Mutating a minibinder against a DUF1273 domain protein

The starting design is a 69-residue minibinder that sets two helices and their connecting loop against a DUF1273 domain-containing protein from Oscillospiraceae. All structures and outcomes here are computed predictions, not measurements.

Target: MREKTCCFTGHRVIPARSLPALAKELEQTLRRLIGAGVRYFGAGGALGFDTLAAETVLRLKGEYPGIRLILVLPCRDQTRGWREADVRRYRDILSRADKVVYTAERYSPGCMHRRNRHLVENSSVCVAYCTRETGGSAYTAQYARQRGLRLVLLGAGERPPSCAGGPSSL

Starting binder: QKPTLAEYLENLRKFFKAQRELLELIRDAAARKAERAANGQPPDAQDGVDPGDIEMYLEEMRQAYEANQ

Folding the sequences together gives this model.
């Protein structure tokens, strides 16, 4: 199961100018992973890259009916404070997912971090959109590398030096 | 149970790594805000530090500290 599972990590905001190329790169990557036997795709439910990834998986289910979207969510009230349109988009994804896992009932400090570690721990491949040296996406990508996951980095030309060559030594 | 010496030292390394990365996160956000201001650009909410990232590094520090207790 873990051996056929891919997780995602990335920024909560994608620059508009980056989005078309990133979306194309993501789709091509997922098609290659599906061809290699990946069946389960875990996404965190956050805005930005998580949403793009989840929607891409859902669209590809039409072509590859054997793949599954698994949402691993940090808490039940993740959308607190979000714009109504973003909440509607989140709920649409939630309703179409094959499985939903909540790692906590309510928001608490560190819940996003615990959710991200859960995704990595249950996967063999991590697809990452990471443009900075520190922060949640950088941490999660480094954690995936340390845990022996295959790390696939998206956003050519936007990656920081440590992500371009893989996680730096600790 | 009590960590071995090797485990204790590894937990210290993890603690200080998380602390350093938290400080870098804060410093880099401040640098982004200063650069935009110097270029006459308006503030951007994305220049700031994501509170979730602060919480992440603090949780790493807590876990490393507790592992050595």
């Amino acid at each position: 199961m873990r051996e056929k599972t891919c997780c995602f990590t990335g920024h909560r905001v994608i620059p508009a100018r980056s989005l078309p190329a990133l979306a194309k790169e993501l789709e091509q990557t997922l098609r290659r992973l599906i061809g290699a036997g990946v069946r389960y795709f875990g996404a965190g439910g956050a805005l930005g890259f998580d949403t793009l990834a989840a929607e891409t998986v859902l669209r590809l289910k039409g072509e590859y009916p054997g793949i599954r979207l698994i949402l691993v969510l940090p808490c039940r009230d993740q959308t607190r404070g979000w714009r109504e349109a973003d909440v509607r988009r989140y709920r649409d994804i939630l309703s179409r997912a094959d499985k939903v896992v909540y790692t906590a009932e309510r928001y608490s400090p560190g819940c996003m971090h615990r959710r991200n570690r859960h995704l990595v721990e249950n996967s063999s491949v991590c697809v990452a959109y990471c443009t900075r040296e520190t922060g949640g996406s950088a941490y999660t990508a480094q954690y995936a590398r340390q845990r022996g996951l295959r790390l696939v980095l998206l956003g050519a030309g936007e990656r920081p030096p440590s992500c371009a060559g893989g996680p730096s030594s600790l | 149970q009590k960590p071995t010496l090797a485990e204790y030292l590894e937990n210290l390394r993890k603690f200080f790594k998380a602390q350093r990365e938290l400080l870098e996160l804060i410093r880099d956000a401040a640098a982004r805000k200063a650069e935009r201001a110097a270029n006459g650009q308006p503030p951007d909410a994305q220049d700031g530090v994501d509170p979730g990232d602060i919480e992440m590094y603090l949780e790493e520090m807590r876990q490393a500290y507790e592992a050595n207790q």

The binder's second helix makes most of the contacts. Its Met56 lies against target His113, Gly135, Gly136 and Tyr139, its Asp53 and Tyr57 hydrogen bond to the backbone of those glycines, and its Glu59 and Glu60 pair with target Arg114 and Arg117. In the binder's loop, Asp50 pairs with target Arg12, while the first helix reaches target Thr134 and Gln142. Mutations are always in the binder, and each round builds on and is compared with the baseline, the best design so far.

For round 1, consider Glu35Ala/Gly52Glu, which is predicted to improve binding. Position 35, in the first helix, has no lasting target contact either way. Gly52, in the second helix, has none either, but glutamate there hydrogen bonds to target Tyr107 and rests against that ring and Met112. This plausibly explains the gain, though neither mutation is tested alone. Both enter the baseline.

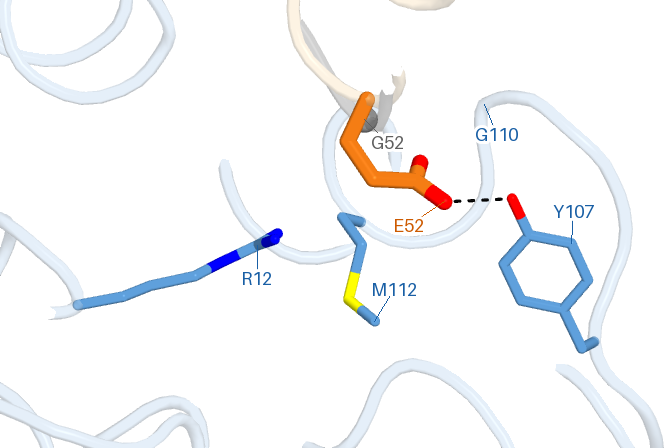
Gly52Glu near target Tyr107 and Met112, with the old side chain gray, the new one orange and target residues blue. Each close-up shows one of several predicted models, with close polar atoms joined by dashes; only those that persist from model to model count as bonds in the text.

Carrying Arg32Ala/Gln46Phe in round 2, the modelled complex appears far less stable than the baseline. Binder Arg32 leans on target Arg132 despite their shared charge, and the loop's Gln46 touches target Val13 and makes a backbone hydrogen bond to Arg132. The variant cannot be placed reliably, so its contacts offer no explanation.

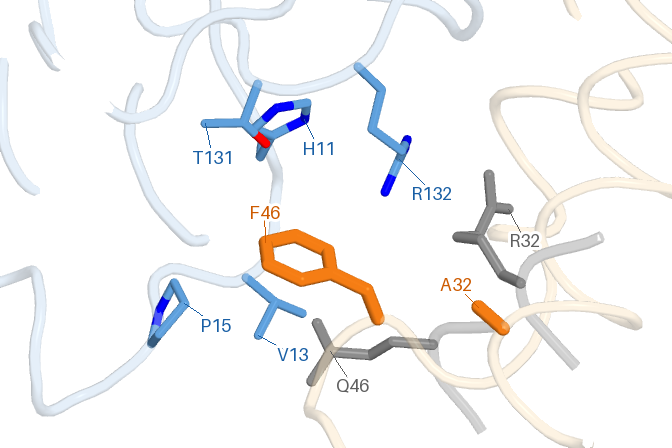
Gln46Phe and Arg32Ala near target Val13, Pro15 and Arg132.

Round 3 tests Glu21Arg/Glu52Gly. Predicted verdict: a large loss, with no dependable pose. Glycine removes the side chain that meets target Tyr107 and Met112, while arginine reverses a first-helix charge that skims target Thr134 and Gln142. The starting design docks with Gly52, which casts some suspicion on the arginine.

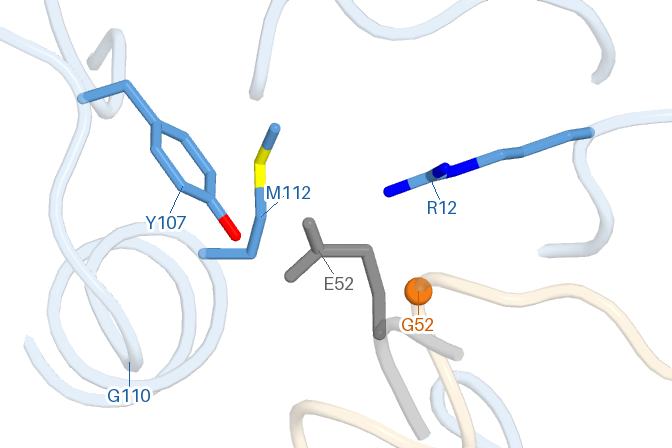
Glu52Gly beside target Arg12, Tyr107 and Met112.

In round 4, Asp50Glu/Glu52Lys is expected to weaken binding greatly, and the binder's placement becomes uncertain. One mutation lengthens the acid paired with target Arg12, and the other makes the partner of target Tyr107 positive. Either could upset the charge pairing around that arginine.

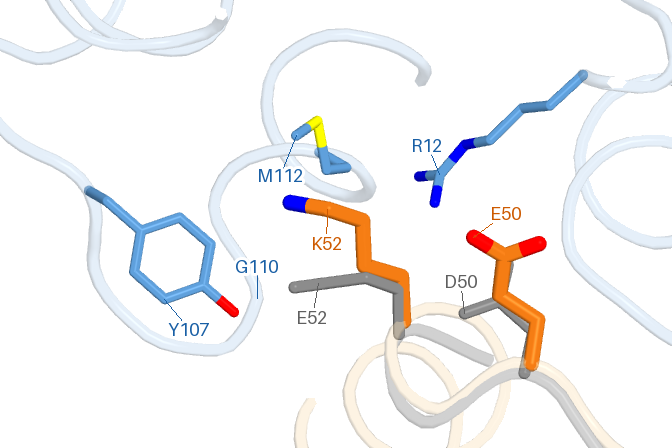
Glu52Lys and Asp50Glu laid onto the baseline pose, near target Arg12, Tyr107 and Met112.

With Glu21Asp/Glu52Ala in round 5, the modelled complex appears about as stable as the baseline, which is kept. Binder Asp21 only grazes target Thr134. Ala52 gives up the hydrogen bond to target Tyr107 and just brushes Arg12 and Met112. Apparently that bond is dispensable, unless the change at 21 compensates.

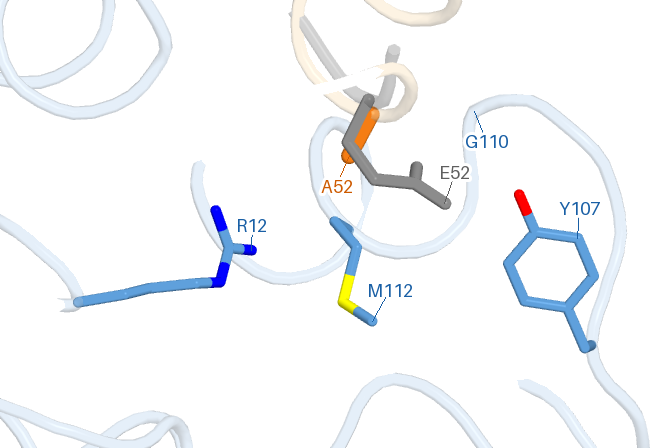
Glu52Ala beside target Arg12, Tyr107 and Met112.

Round 6 tries Glu24Ile/Leu25Val. Predicted verdict: a loss. In the first helix, isoleucine sits against target Thr134, which the glutamate hardly reaches, and valine keeps leucine's contact with the same threonine. Elsewhere, binder Glu52 stops packing against target Tyr107, so the two beta-branched side chains may shift how the binder sits.

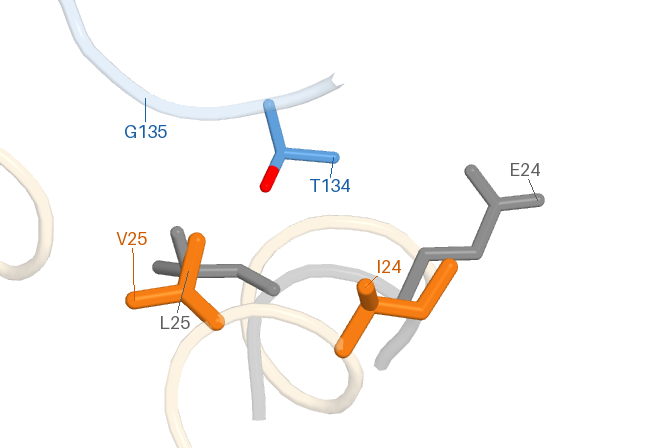
Leu25Val and Glu24Ile next to target Thr134 and Gly135.

For round 7, take Asp28Glu/Glu52Arg, which is predicted to worsen binding sharply. Binder Asp28 has only a glancing contact with target Thr134, whereas Glu52 engages target Tyr107 and Met112. No trustworthy pose emerges. As with lysine, a positive charge near target Arg12 is a reasonable suspect.

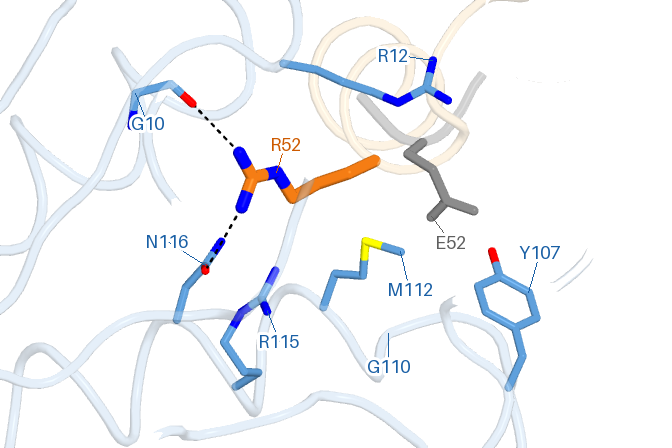
Glu52Arg among target Arg12, Tyr107, Met112 and Arg115.

Carrying Arg32Lys/Gln46Glu in round 8, the computed complex looks much less stable. Lysine keeps the repulsion with target Arg132 but loses the packing. Glutamate loses the backbone hydrogen bond and only skims target Val13, Pro15 and Arg132. An acid might seem suited to that arginine, yet the whole patch appears to loosen.

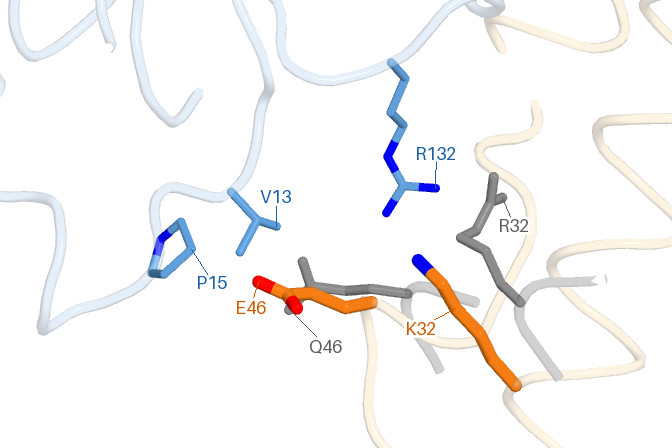
Gln46Glu and Arg32Lys near target Val13, Pro15 and Arg132.

Round 9 brings Lys17Leu/Glu52Asp. Predicted verdict: a large loss, without a reliable pose. Leucine cannot make the hydrogen bond from the first helix's Lys17 to target Gln142, and aspartate may fall short of target Tyr107. Since alanine is tolerated at 52 in round 5, shorter reach alone is an unlikely explanation.

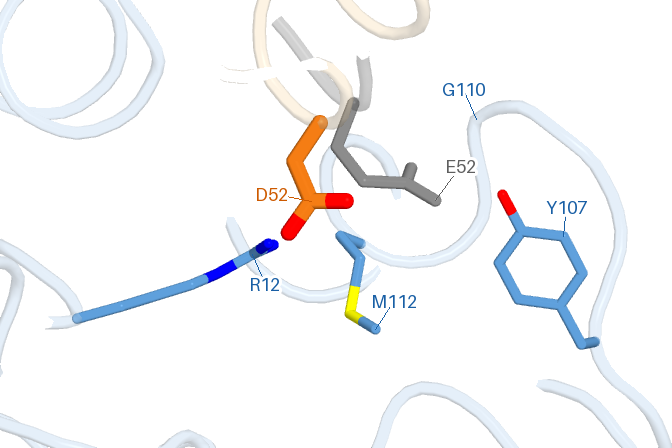
Glu52Asp overlaid on the baseline pose, beside target Arg12, Tyr107 and Met112.

In round 10, consider Glu21Leu/Leu25Arg, which is expected to make binding far worse. A peripheral acid turns hydrophobic, and the leucine resting on target Thr134 becomes long and charged. Arginine may fit poorly against that target loop, but the docking is too uncertain to tell.

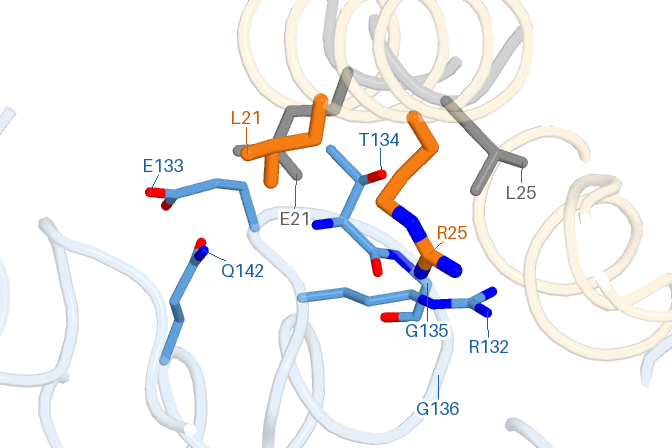
Leu25Arg and Glu21Leu laid onto the baseline pose, near target Arg132, Thr134 and Gln142.

With Glu24Gln/Gln46His in round 11, the modelled complex appears more stable. Neutral Gln24 settles against target Thr134, where glutamate makes only faint contact. His46 preserves both the packing against target Val13 and the backbone hydrogen bond to Arg132. The closer fit at 24 may help, but the credit belongs to the pair, and both carry forward.

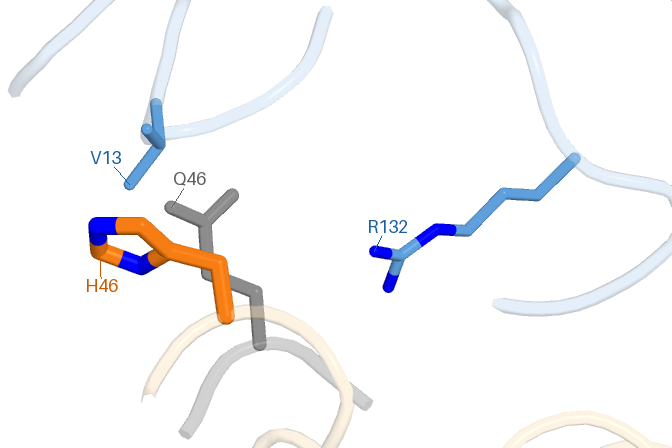
Gln46His beside target Val13 and Arg132.

Round 12 tests Asp50Asn/Glu60Tyr. Predicted verdict: a large loss. Binder Asp50 forms a salt bridge with target Arg12, while Glu60 forms one with target Arg117 and hydrogen bonds to His113 and Tyr139. Both replacements are neutral, and tyrosine adds bulk, which could explain why no convincing pose remains.

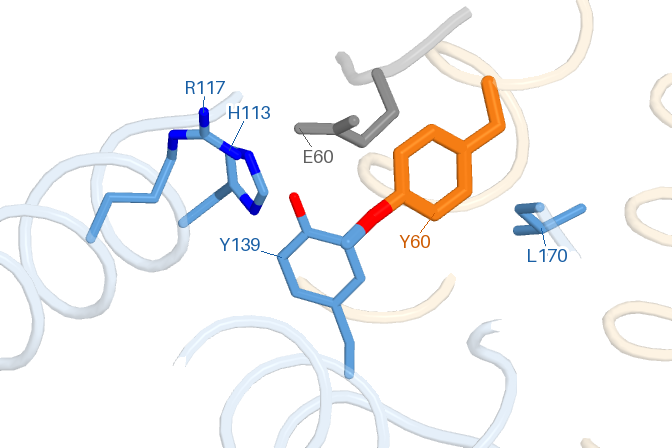
Glu60Tyr among target His113, Arg117 and Tyr139.

In round 13, His46Glu/Glu60Lys is predicted to weaken binding greatly. Binder Glu46 keeps its backbone hydrogen bond, trades target Val13 for Pro15 and gains a salt bridge to target Arg17. Binder Lys60 still hydrogen bonds to target His113 and Tyr139, but stops packing against the histidine and faces Arg117 with a like charge. The new salt bridge seemingly cannot offset those losses.

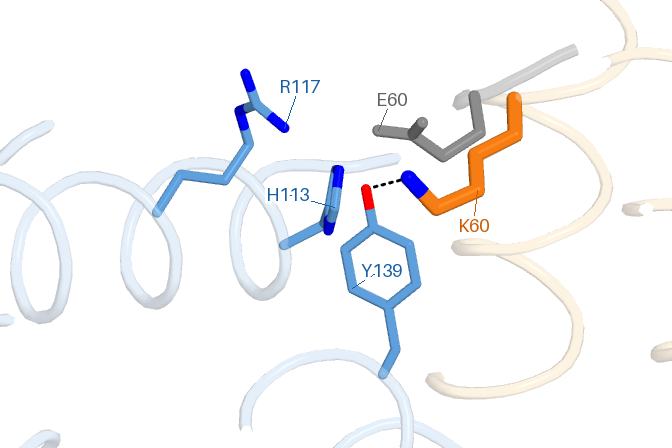
Glu60Lys among target His113, Arg117 and Tyr139.

Carrying Asp53Ser/Glu55Ser in round 14, the computed complex appears far less stable. Ser53, like the aspartate, lies against target Gly135 and hydrogen bonds to the Gly136 backbone. Position 55 brushes target Tyr107, Pro109 and Gly110 either way. The contacts do not explain this result, although removing two acids facing an arginine-rich surface might.

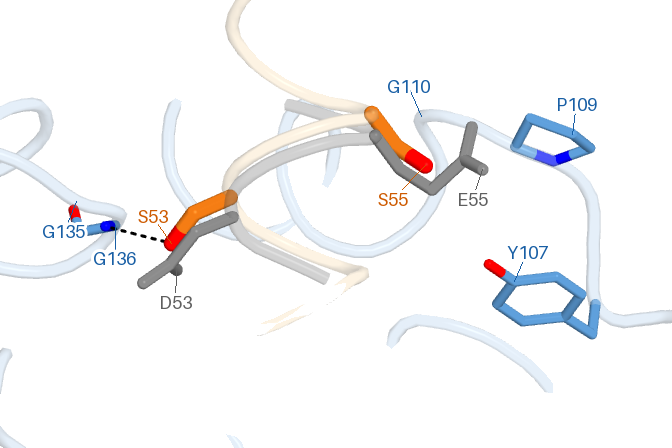
Asp53Ser and Glu55Ser near target Tyr107, Pro109, Gly135 and Gly136.

Round 15 tries Glu21Asp/Gln63Lys. Predicted verdict: a gain. Position 21 still only grazes target Thr134 and Gln142. In the second helix, Lys63 replaces a glutamine with no lasting contact and lands near target Arg117, which looks unfavorable. Binder Glu59, however, now packs against its salt-bridge partner, target Arg114. The benefit may be indirect, as the mutated residues' own contacts do not account for it. Both join the baseline.

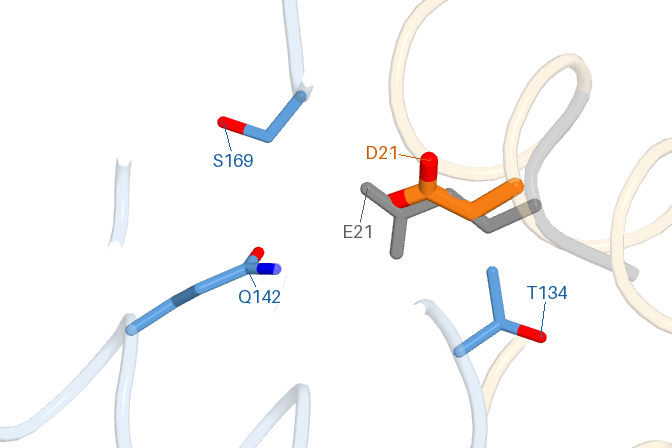
Glu21Asp near target Thr134, Gln142 and Ser169.

For round 16, consider Asp21Glu/Met56Arg, which is expected to worsen binding severely and leaves the pose unresolved. Glutamate at 21 is familiar from earlier baselines, so suspicion falls on position 56. Methionine fits against target His113, Gly135, Gly136 and Tyr139, where burying a larger, charged group would probably be costly.

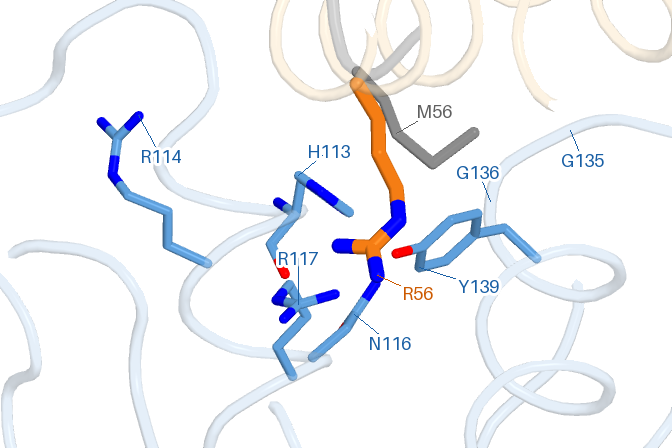
Met56Arg overlaid on the baseline pose, among target His113, Gly135, Gly136 and Tyr139.

With Asp53His/Lys63Asp in round 17, the modelled complex looks much less stable and has no dependable arrangement. An acid at 63 ought to suit target Arg117, but it does not rescue this pair. Histidine may be too bulky where binder Asp53 meets the backbone of target Gly135 and Gly136, and it also removes a negative charge.

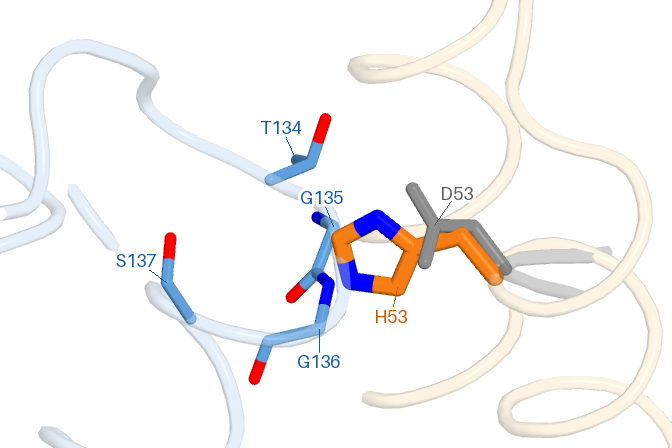
Asp53His laid onto the baseline pose, beside target Thr134, Gly135, Gly136 and Ser137.

Round 18 brings Asp28Asn/Asp53Arg. Predicted verdict: a large loss, again with uncertain placement. Binder Asp28 only skims target Glu133 and Thr134, so replacing Asp53, which hydrogen bonds to target Gly136, is the likelier cause. Serine, histidine and arginine all lack its negative charge, though none is tested alone.

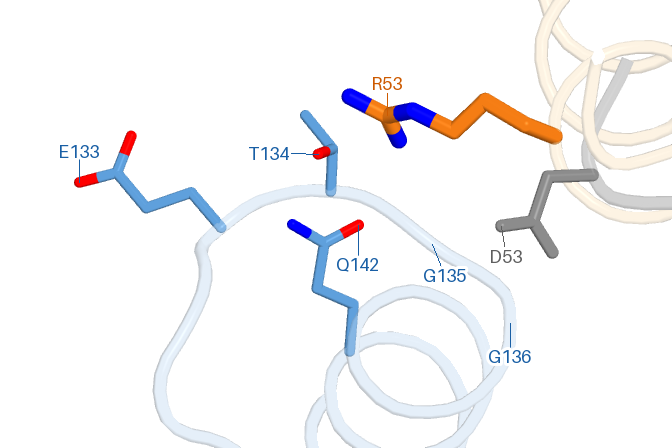
Asp53Arg beside target Glu133, Thr134, Gly135 and Gly136.

The best design is the one from round 15, carrying Glu21Asp/Glu24Gln/Glu35Ala/Gln46His/Gly52Glu/Gln63Lys. It is predicted to bind far better than the start, with a confidently modelled interface.

Final binder: QKPTLAEYLENLRKFFKAQRDLLQLIRDAAARKAARAANGQPPDAHDGVDPEDIEMYLEEMRKAYEANQ

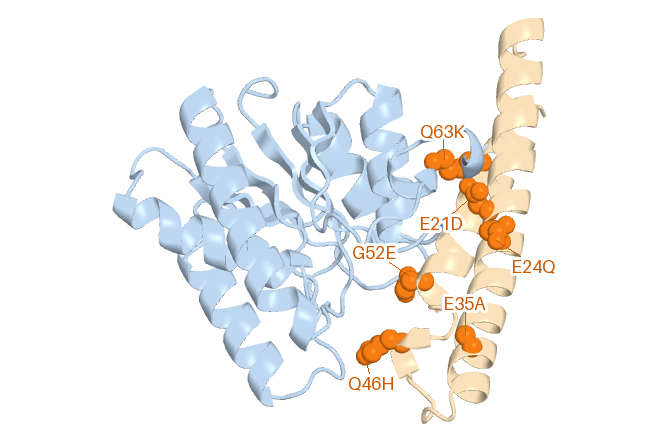
The whole final complex, with the target pale blue, the binder pale orange and side chains that differ from the start as orange spheres.

For this target, the predictions favor an acidic binder face around an uncharged Met56. That means acids at 50, 59 and 60 for target Arg12, Arg114 and Arg117, with binder Asp53 and Tyr57 hydrogen bonding to the target's glycine backbone. Glutamate at 52 suits target Tyr107 and Met112, though alanine appears tolerable. Around the edges, they favor Lys17 for target Gln142, Gln24 and Leu25 for target Thr134, and Arg32 and His46 for the target's Val13 and Arg132 patch.

Because the mutations come in pairs, the warnings are inferences. The predictions argue against positive side chains at binder positions 21, 25, 52, 53, 56 and 60, against glutamate or phenylalanine at 46, and against stripping away the acids at 50, 53 and 60.